A phenylalanine stands out in the target's C-terminal tail, a large aromatic ring between a pair of prolines and the closing Ala-Gly-Gly. The target is the molybdopterin synthase sulfur carrier subunit from Bacteroidota, and our binder is an antibody Fv.

Target sequence: MKVRVKYFGMIAESAGRNEEILELEQGFSLKKLKNQQVQKYQIIDPDSVQLAVNQNLNKEVELKDGDEVAFLPPFAGG

Starting binder: VH: QITLKESGPTLVKPTQTLTLTCTFSGFDESITIHMDSWIRQPPGKALEWLASILFDNIKAYNPSLKSRLTVTKDTSKNQVVLTMTNMDPVDTATYYCARRELSGMDYWGQGTLVTVSS VL: DIQMTQSPSSLSTSVGDRVTITCRASQDISKYLAWYQQKPGKAPKLLIYDASTLQSGVASRFSGSGSGTDFTFTISSLQPEDVATYFCQQYYFFPLTFGQGTKLEIK

A model of the two together, with the target as the first chain:
Amino acid sequence: MKVRVKYFGMIAESAGRNEEILELEQGFSLKKLKNQQVQKYQIIDPDSVQLAVNQNLNKEVELKDGDEVAFLPPFAGG
Amino acid sequence: QITLKESGPTLVKPTQTLTLTCTFSGFDESITIHMDSWIRQPPGKALEWLASILFDNIKAYNPSLKSRLTVTKDTSKNQVVLTMTNMDPVDTATYYCARRELSGMDYWGQGTLVTVSS
Amino acid sequence: DIQMTQSPSSLSTSVGDRVTITCRASQDISKYLAWYQQKPGKAPKLLIYDASTLQSGVASRFSGSGSGTDFTFTISSLQPEDVATYFCQQYYFFPLTFGQGTKLEIK
Repeated sequence: MKVRVKYFGMIAESAGRNEEILELEQGFSLKKLKNQQVQKYQIIDPDSVQLAVNQNLNKEVELKDGDEVAFLPPFAGG
Repeated sequence: QITLKESGPTLVKPTQTLTLTCTFSGFDESITIHMDSWIRQPPGKALEWLASILFDNIKAYNPSLKSRLTVTKDTSKNQVVLTMTNMDPVDTATYYCARRELSGMDYWGQGTLVTVSS
Repeated sequence: DIQMTQSPSSLSTSVGDRVTITCRASQDISKYLAWYQQKPGKAPKLLIYDASTLQSGVASRFSGSGSGTDFTFTISSLQPEDVATYFCQQYYFFPLTFGQGTKLEIK
């Protein structure tokens, strides 16, 4: 399955890109995707990274072909 | 001059749906990475985060209220809208909108008191 | 969800005194903690973000320190205009959560 991954702020700086398309096996978990990309780009403070799937911040979502995943830094305040 | 202003009803009956609009004025359009949030404060109590919508239309909701909340953004009108269903007297609070820019700038509206009573 | 616990809940002290307020997170939040000042009838004002970074336009008598779970907010010399309620907020994880506040008064 193909998944579009987007990176924002300092995460994009670490990755050296704003987005990419990944080919993943069926049933590839969101947690596994996070761990893979954190390791690949050596993202600082990996536990602070929040993932949104199709513009929604959910903790447990099954990835599907054509999904968009955003890697987000923390935002203070309101 | 940069401003945020909350608008909507100040009195709502129990079970009704509250719709609040935050209007943003004077912001630099070249600053694109930001988060807009709705926060409420019951009289004399702590602040409670309700929902956020990011520049990329990514949404987050307070999980205790998620079934009652919808946040949307209308970029053509520079507005963020909160809808909260099934209002109850315990929802009486001052409702704030706020914007946090990734660069560190933080902006709050003046707040609007919403009273929920019969 | 990350709980933020402030101490003390209220404080009364004299002009010129050093004020210290603490905030404890229920989990490690790294440096991602903010401090707000709120005066009656007003919106909160951000004073400090990333635990120790002073927001632009904020007086230098305000400071913050800490990381992980234990954080401290300090006013080096209390001024009359500093009478307010102070809140910490974590932004490491959603949901965003605030401390219950510390009400600061002058004797």

Every structure and binding outcome here comes from computation rather than experiment. Numbering runs sequentially along each chain. Binder residues are marked heavy or light, and unmarked residues belong to the target. Each round compares a variant with the parent sequence, the best design so far.

Round 1 tests heavy I33E in CDR-H1. The starting antibody cannot be placed reliably on the target, so the isoleucine's contacts are unknown. The variant's affinity is estimated to be far higher, and it becomes the parent sequence. The glutamate hydrogen-bonds to the backbone of Gly9, which an isoleucine side chain cannot do, and this may help anchor the loop.

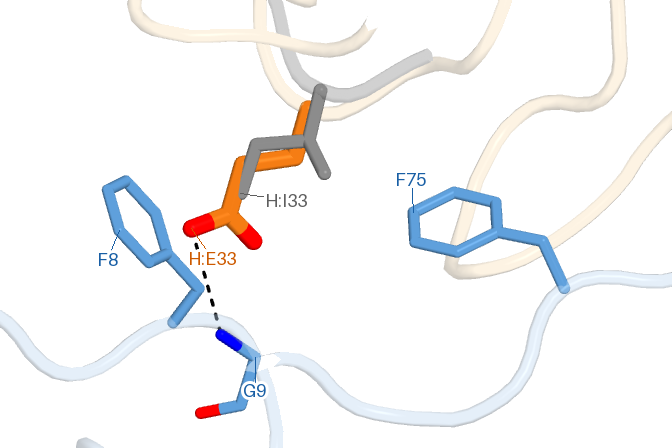
Heavy I33E, with the old side chain gray, the new one orange, and target Phe8, Gly9 and Phe75 blue. These views use one predicted model apiece and draw its polar contacts as dashes; only those that persist from model to model count as bonds in the text.

Round 2 tests light F93P in CDR-L3, where the phenylalanine grazes Asp47 and Gln50. The predicted outcome is essentially unchanged affinity, so the parent stays. Proline packs against Gln50, and hydrogen bonds appear elsewhere to Asp47, Gln50 and Ala76, without net benefit. The aromatic ring seems dispensable.

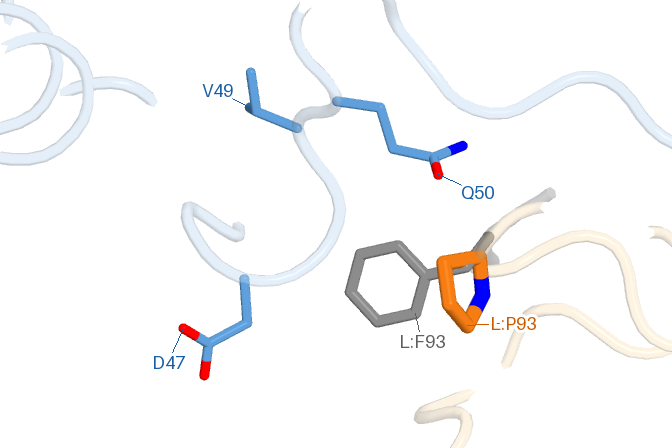
Light F93P beside target Asp47, Val49 and Gln50.

Round 3 combines heavy Y107R + light L96I. The CDR-H3 tyrosine brushes Gly78, and the CDR-L3 leucine brushes Phe75 and Gly77. Modelled binding stays level, and neither mutation is kept. Neither new side chain holds a steady target contact. The heavy Tyr61 backbone gains a hydrogen bond to Asn58 while heavy Arg100 loses its backbone bond to Gly78, perhaps an even trade.

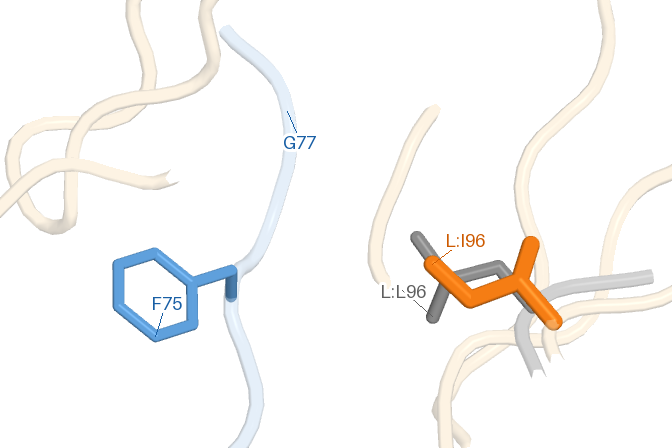
Light L96I near target Phe75 and Gly77.

Round 4 tests light Y32T + F94G. The CDR-L1 tyrosine hydrogen-bonds to Asp45 and lies against Ser48 and Pro74, while the CDR-L3 phenylalanine rests on Leu57. Affinity is estimated to be lower than the parent's, and the pair is dropped. Threonine keeps only Pro74, and glycine merely skims Gln50. Light Tyr92 gains a hydrogen bond to Asp47, but heavy Arg100 and Trp108 lose Gly78. Removing either aromatic ring could account for the decline.

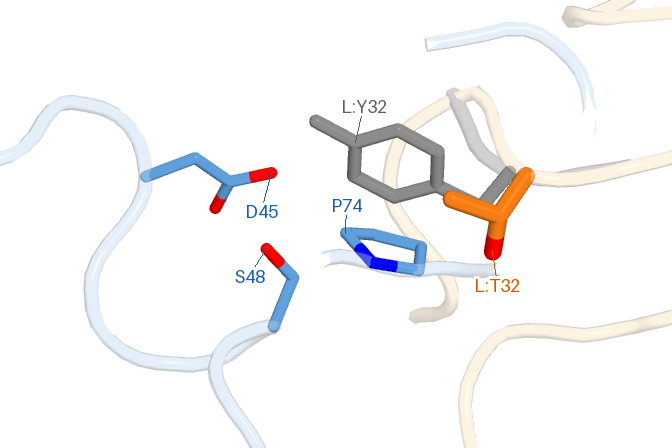
Light Y32T with target Asp45, Ser48 and Pro74.

Round 5 tests heavy L54W + R100L. The CDR-H2 leucine contacts Leu72 and Phe75, and the CDR-H3 arginine touches Ala76 and bonds to Gly78, backbone to backbone. The prediction is a loss of affinity, so the parent stays. Tryptophan keeps the same partners, and the new leucine meets Phe75 and Ala76. Despite added packing at Phe8 and Asp45, heavy Phe55 leaves Phe75 and light Ser30 loses its hydrogen bond to Asp45. Either mutation might crowd the tail.

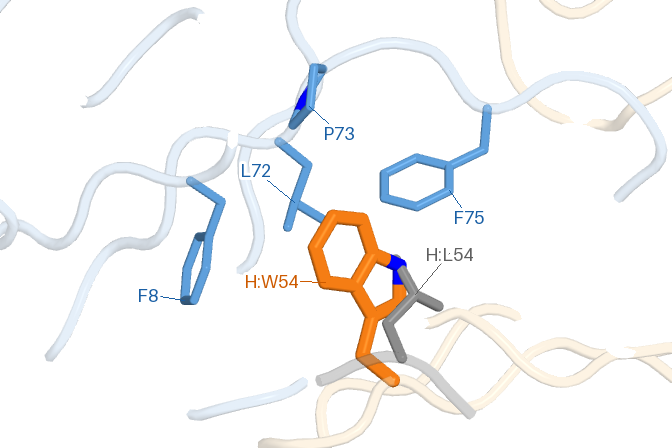
Heavy L54W among target Phe8, Leu72, Pro73 and Phe75.

Round 6 tests heavy H34I in CDR-H1, where the histidine only just reaches Phe75. Computed binding holds level, and histidine is retained. Isoleucine makes equally faint contact, suggesting that this side chain contributes little. Elsewhere, light Phe93 picks up Ser48 and heavy Arg100 loses its bond to Gly78.

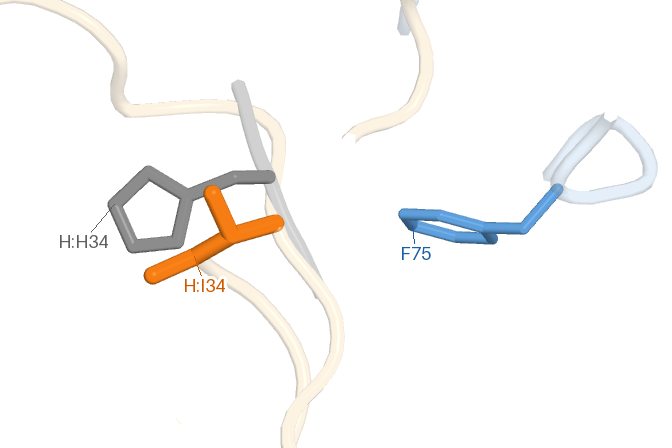
Heavy H34I near target Phe75.

Round 7 combines heavy R100A + light F93I, replacing the arginine at Ala76 and Gly78 and the phenylalanine that grazes Asp47 and Gln50. Estimated affinity is higher than the parent's, and both mutations are carried forward. Alanine sits against Gly77 and isoleucine against Gln50, while light Tyr32 adds packing with Asp45 and light Tyr49 with Ala76. A small residue may let the tail settle closer, although this round cannot separate the two mutations.

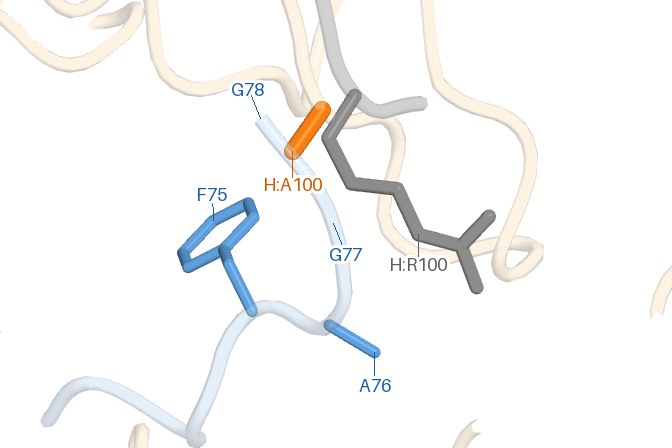
Heavy R100A alongside target Phe75 through Gly78.

Round 8 tests heavy G104L, at a CDR-H3 glycine with no consistent target contact. A loss of affinity is predicted, so glycine stays. Leucine scarcely reaches Ala76. Heavy Phe55 gains Leu72, but heavy Ala100 loses Gly77 and light Tyr49 loses Ala76. The added bulk probably displaces the tail, or the loop may need glycine's flexibility.

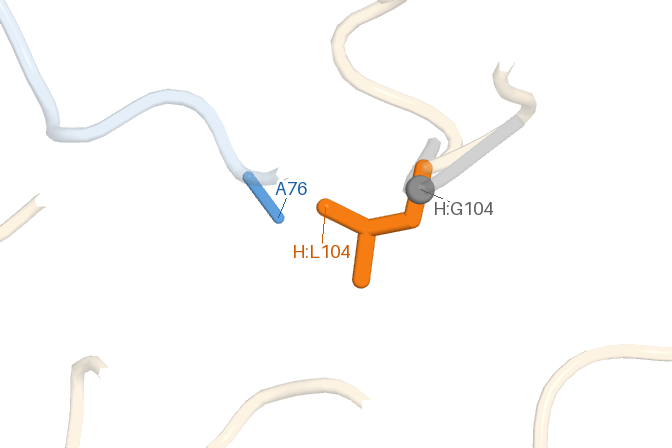
Heavy G104L near target Ala76.

Round 9 tests light I93T, where the isoleucine lies against Gln50. Predicted binding stays level, and the parent keeps isoleucine. Threonine hydrogen-bonds to Gln50 instead. Polar groups must give up water to pair with each other, which may be why the bond brings no advantage.

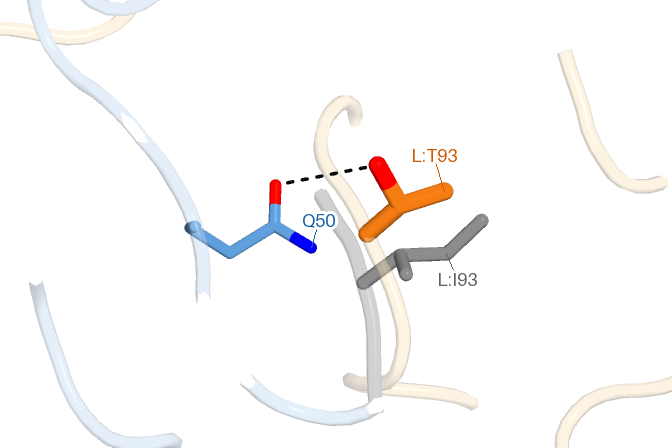
Light I93T beside target Gln50.

Round 10 tests heavy H34V, returning to the histidine at the edge of Phe75. Affinity is estimated to be close to the parent's, and the mutation is set aside. Valine also just brushes the ring, consistent with a tolerant position.

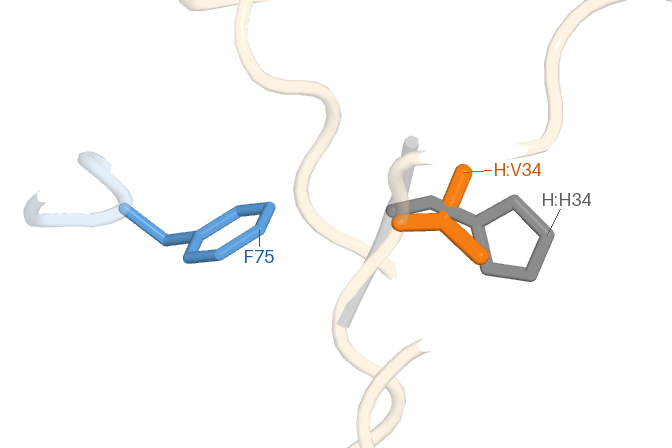
Heavy H34V near target Phe75.

Round 11 tests light Y92F in CDR-L3, where the tyrosine covers the helical residues Asp47 and Ser48. The predicted outcome is a gain of affinity, giving a new parent sequence. Phenylalanine has the same partners, so the contacts do not explain the gain. Possibly the hydroxyl was costly to bury.

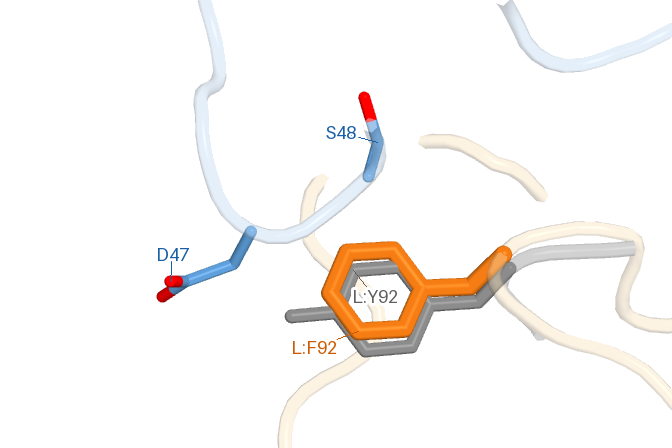
Light Y92F with target Asp47 and Ser48.

Round 12 tests heavy A100V, at the alanine resting on Gly77. Modelled binding drops, and alanine is kept. Valine meets Phe75 and Ala76 instead, as leucine does in round 5. Heavy Phe55, Asp106 and Trp108 lose Phe75, Gly77 and Gly78, respectively. Even a modestly larger side chain seems to shift the tail out of place.

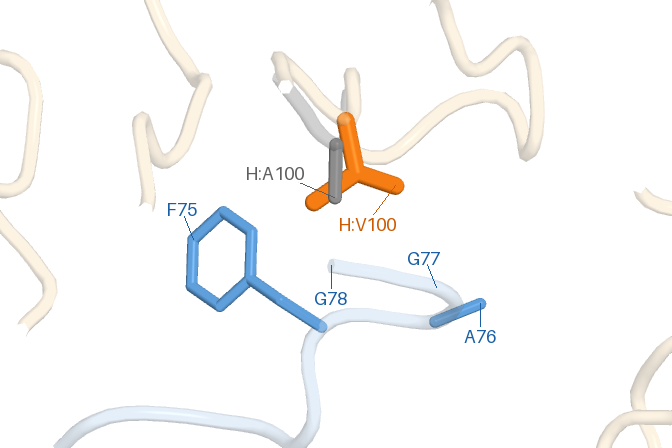
Heavy A100V alongside target Phe75 through Gly78.

Round 13 combines heavy D106L + light K31S. The CDR-H3 aspartate lies against Gly77, and the CDR-L1 lysine skims Asp45. Estimated affinity is below the parent's, so neither is adopted. Leucine still touches Gly77, while serine has no stable contact. Heavy Met35 and light Tyr36 and Gln89 gain contacts with the terminal glycines, but heavy Phe55, Ala98 and Ala100 lose their hold on the tail. This suggests a less favorable seating, though neither mutation is tested alone.

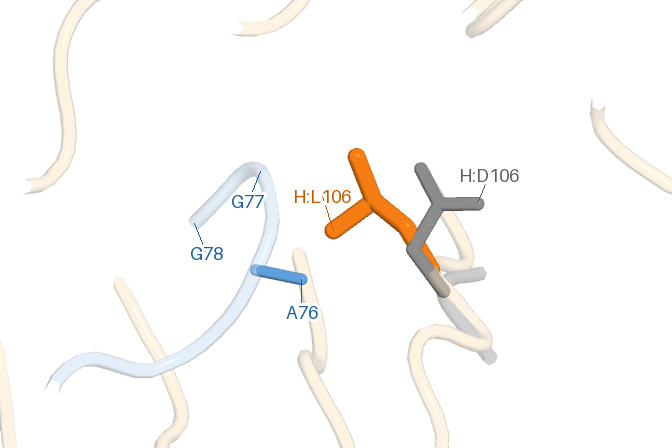
Heavy D106L with target Ala76, Gly77 and Gly78.

Round 14 tests heavy F55P in CDR-H2, where the phenylalanine contacts Phe8 and Phe75. A gain of affinity is predicted, and proline joins the parent sequence. It touches the same two rings, so the contacts leave the gain unexplained. Proline restricts the backbone and may hold the loop in a suitable shape.

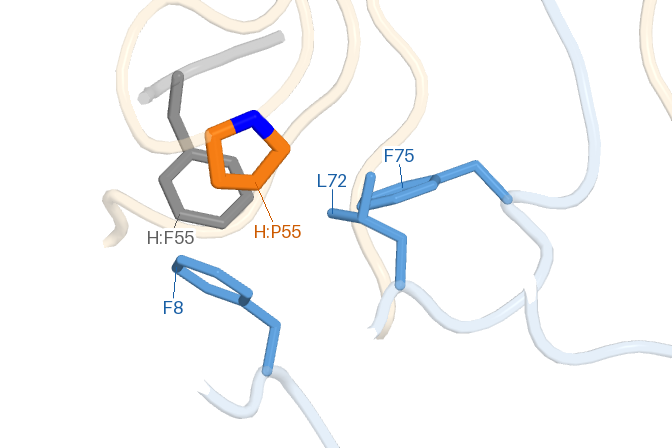
Heavy F55P among target Phe8, Leu72 and Phe75.

Round 15 tests heavy A98L in CDR-H3, where the alanine meets Gly78. Computed binding stays level, and alanine remains. Leucine also meets Gly78, while heavy Ala100 loses Gly77. There appears to be room here for extra bulk, but no benefit from it.

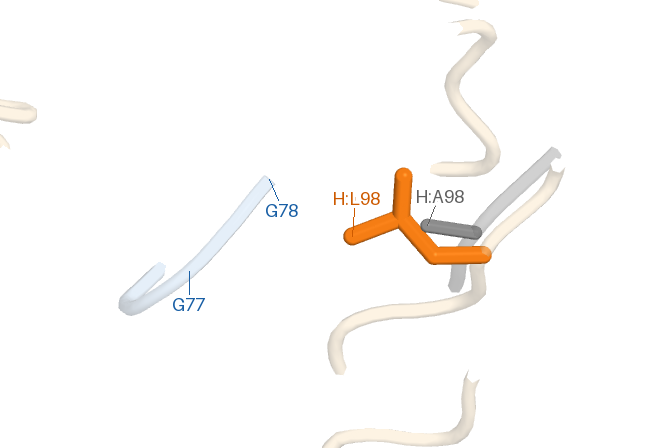
Heavy A98L beside target Gly77 and Gly78.

Round 16 tests light F94N, at the phenylalanine resting on Leu57. The variant's affinity is estimated to be lower than the parent's, and it is discarded. Asparagine only grazes Gln50 and Leu57. Lost hydrophobic packing is the likely cause, which also fits the glycine variant in round 4.

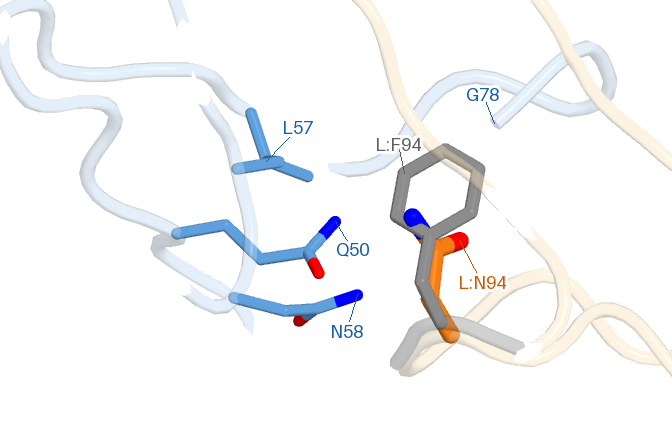
Light F94N with target Gln50, Leu57, Asn58 and Gly78.

The top-ranked design is the round 14 variant, carrying heavy I33E + F55P + R100A and light Y92F + F93I. It has a confidently modelled interface and is predicted to bind far better than the start.

Final binder: VH: QITLKESGPTLVKPTQTLTLTCTFSGFDESITEHMDSWIRQPPGKALEWLASILPDNIKAYNPSLKSRLTVTKDTSKNQVVLTMTNMDPVDTATYYCARAELSGMDYWGQGTLVTVSS VL: DIQMTQSPSSLSTSVGDRVTITCRASQDISKYLAWYQQKPGKAPKLLIYDASTLQSGVASRFSGSGSGTDFTFTISSLQPEDVATYFCQQYFIFPLTFGQGTKLEIK

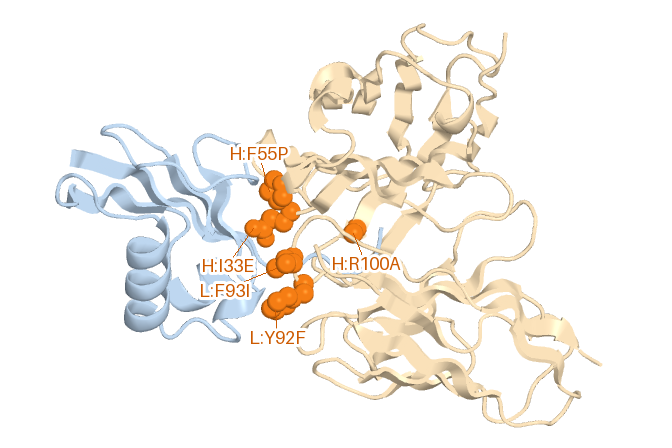
The final complex, with the target pale blue, the binder pale orange, and side chains that differ from the start as orange spheres.

The predictions favor a binder that surrounds Phe75 with hydrophobic side chains and leaves room for the tail beyond it. Heavy Met35, Leu54, Pro55 and Leu102 and light Tyr91 contact that ring, with proline preferred over phenylalanine at heavy 55. Small residues, heavy Ala100 and Gly104, appear to accommodate the tail, while the hydroxyls of heavy Ser37 and light Tyr36 hydrogen-bond to the Gly78 backbone.

On the body of the target, the predictions favor a hydrogen-bond acceptor, heavy Glu33, at Gly9. They also favor aromatic rings on the light chain: light Phe92 against Asp47 and Ser48, light Phe94 against Leu57, and probably light Tyr32 at Asp45 and Pro74. Heavy Asp56 forms a salt bridge with Lys6, though it lies near the like-charged Glu68, and heavy Ile58 packs among Ala52, Gln55, Leu57 and Leu72; neither position is varied here. Heavy 34, heavy 98 and light 93 look tolerant. The changes to avoid are larger aliphatic residues at heavy 100 or 104, loss of the ring at light 94 and, less certainly, tryptophan at heavy 54 or leucine at heavy 106.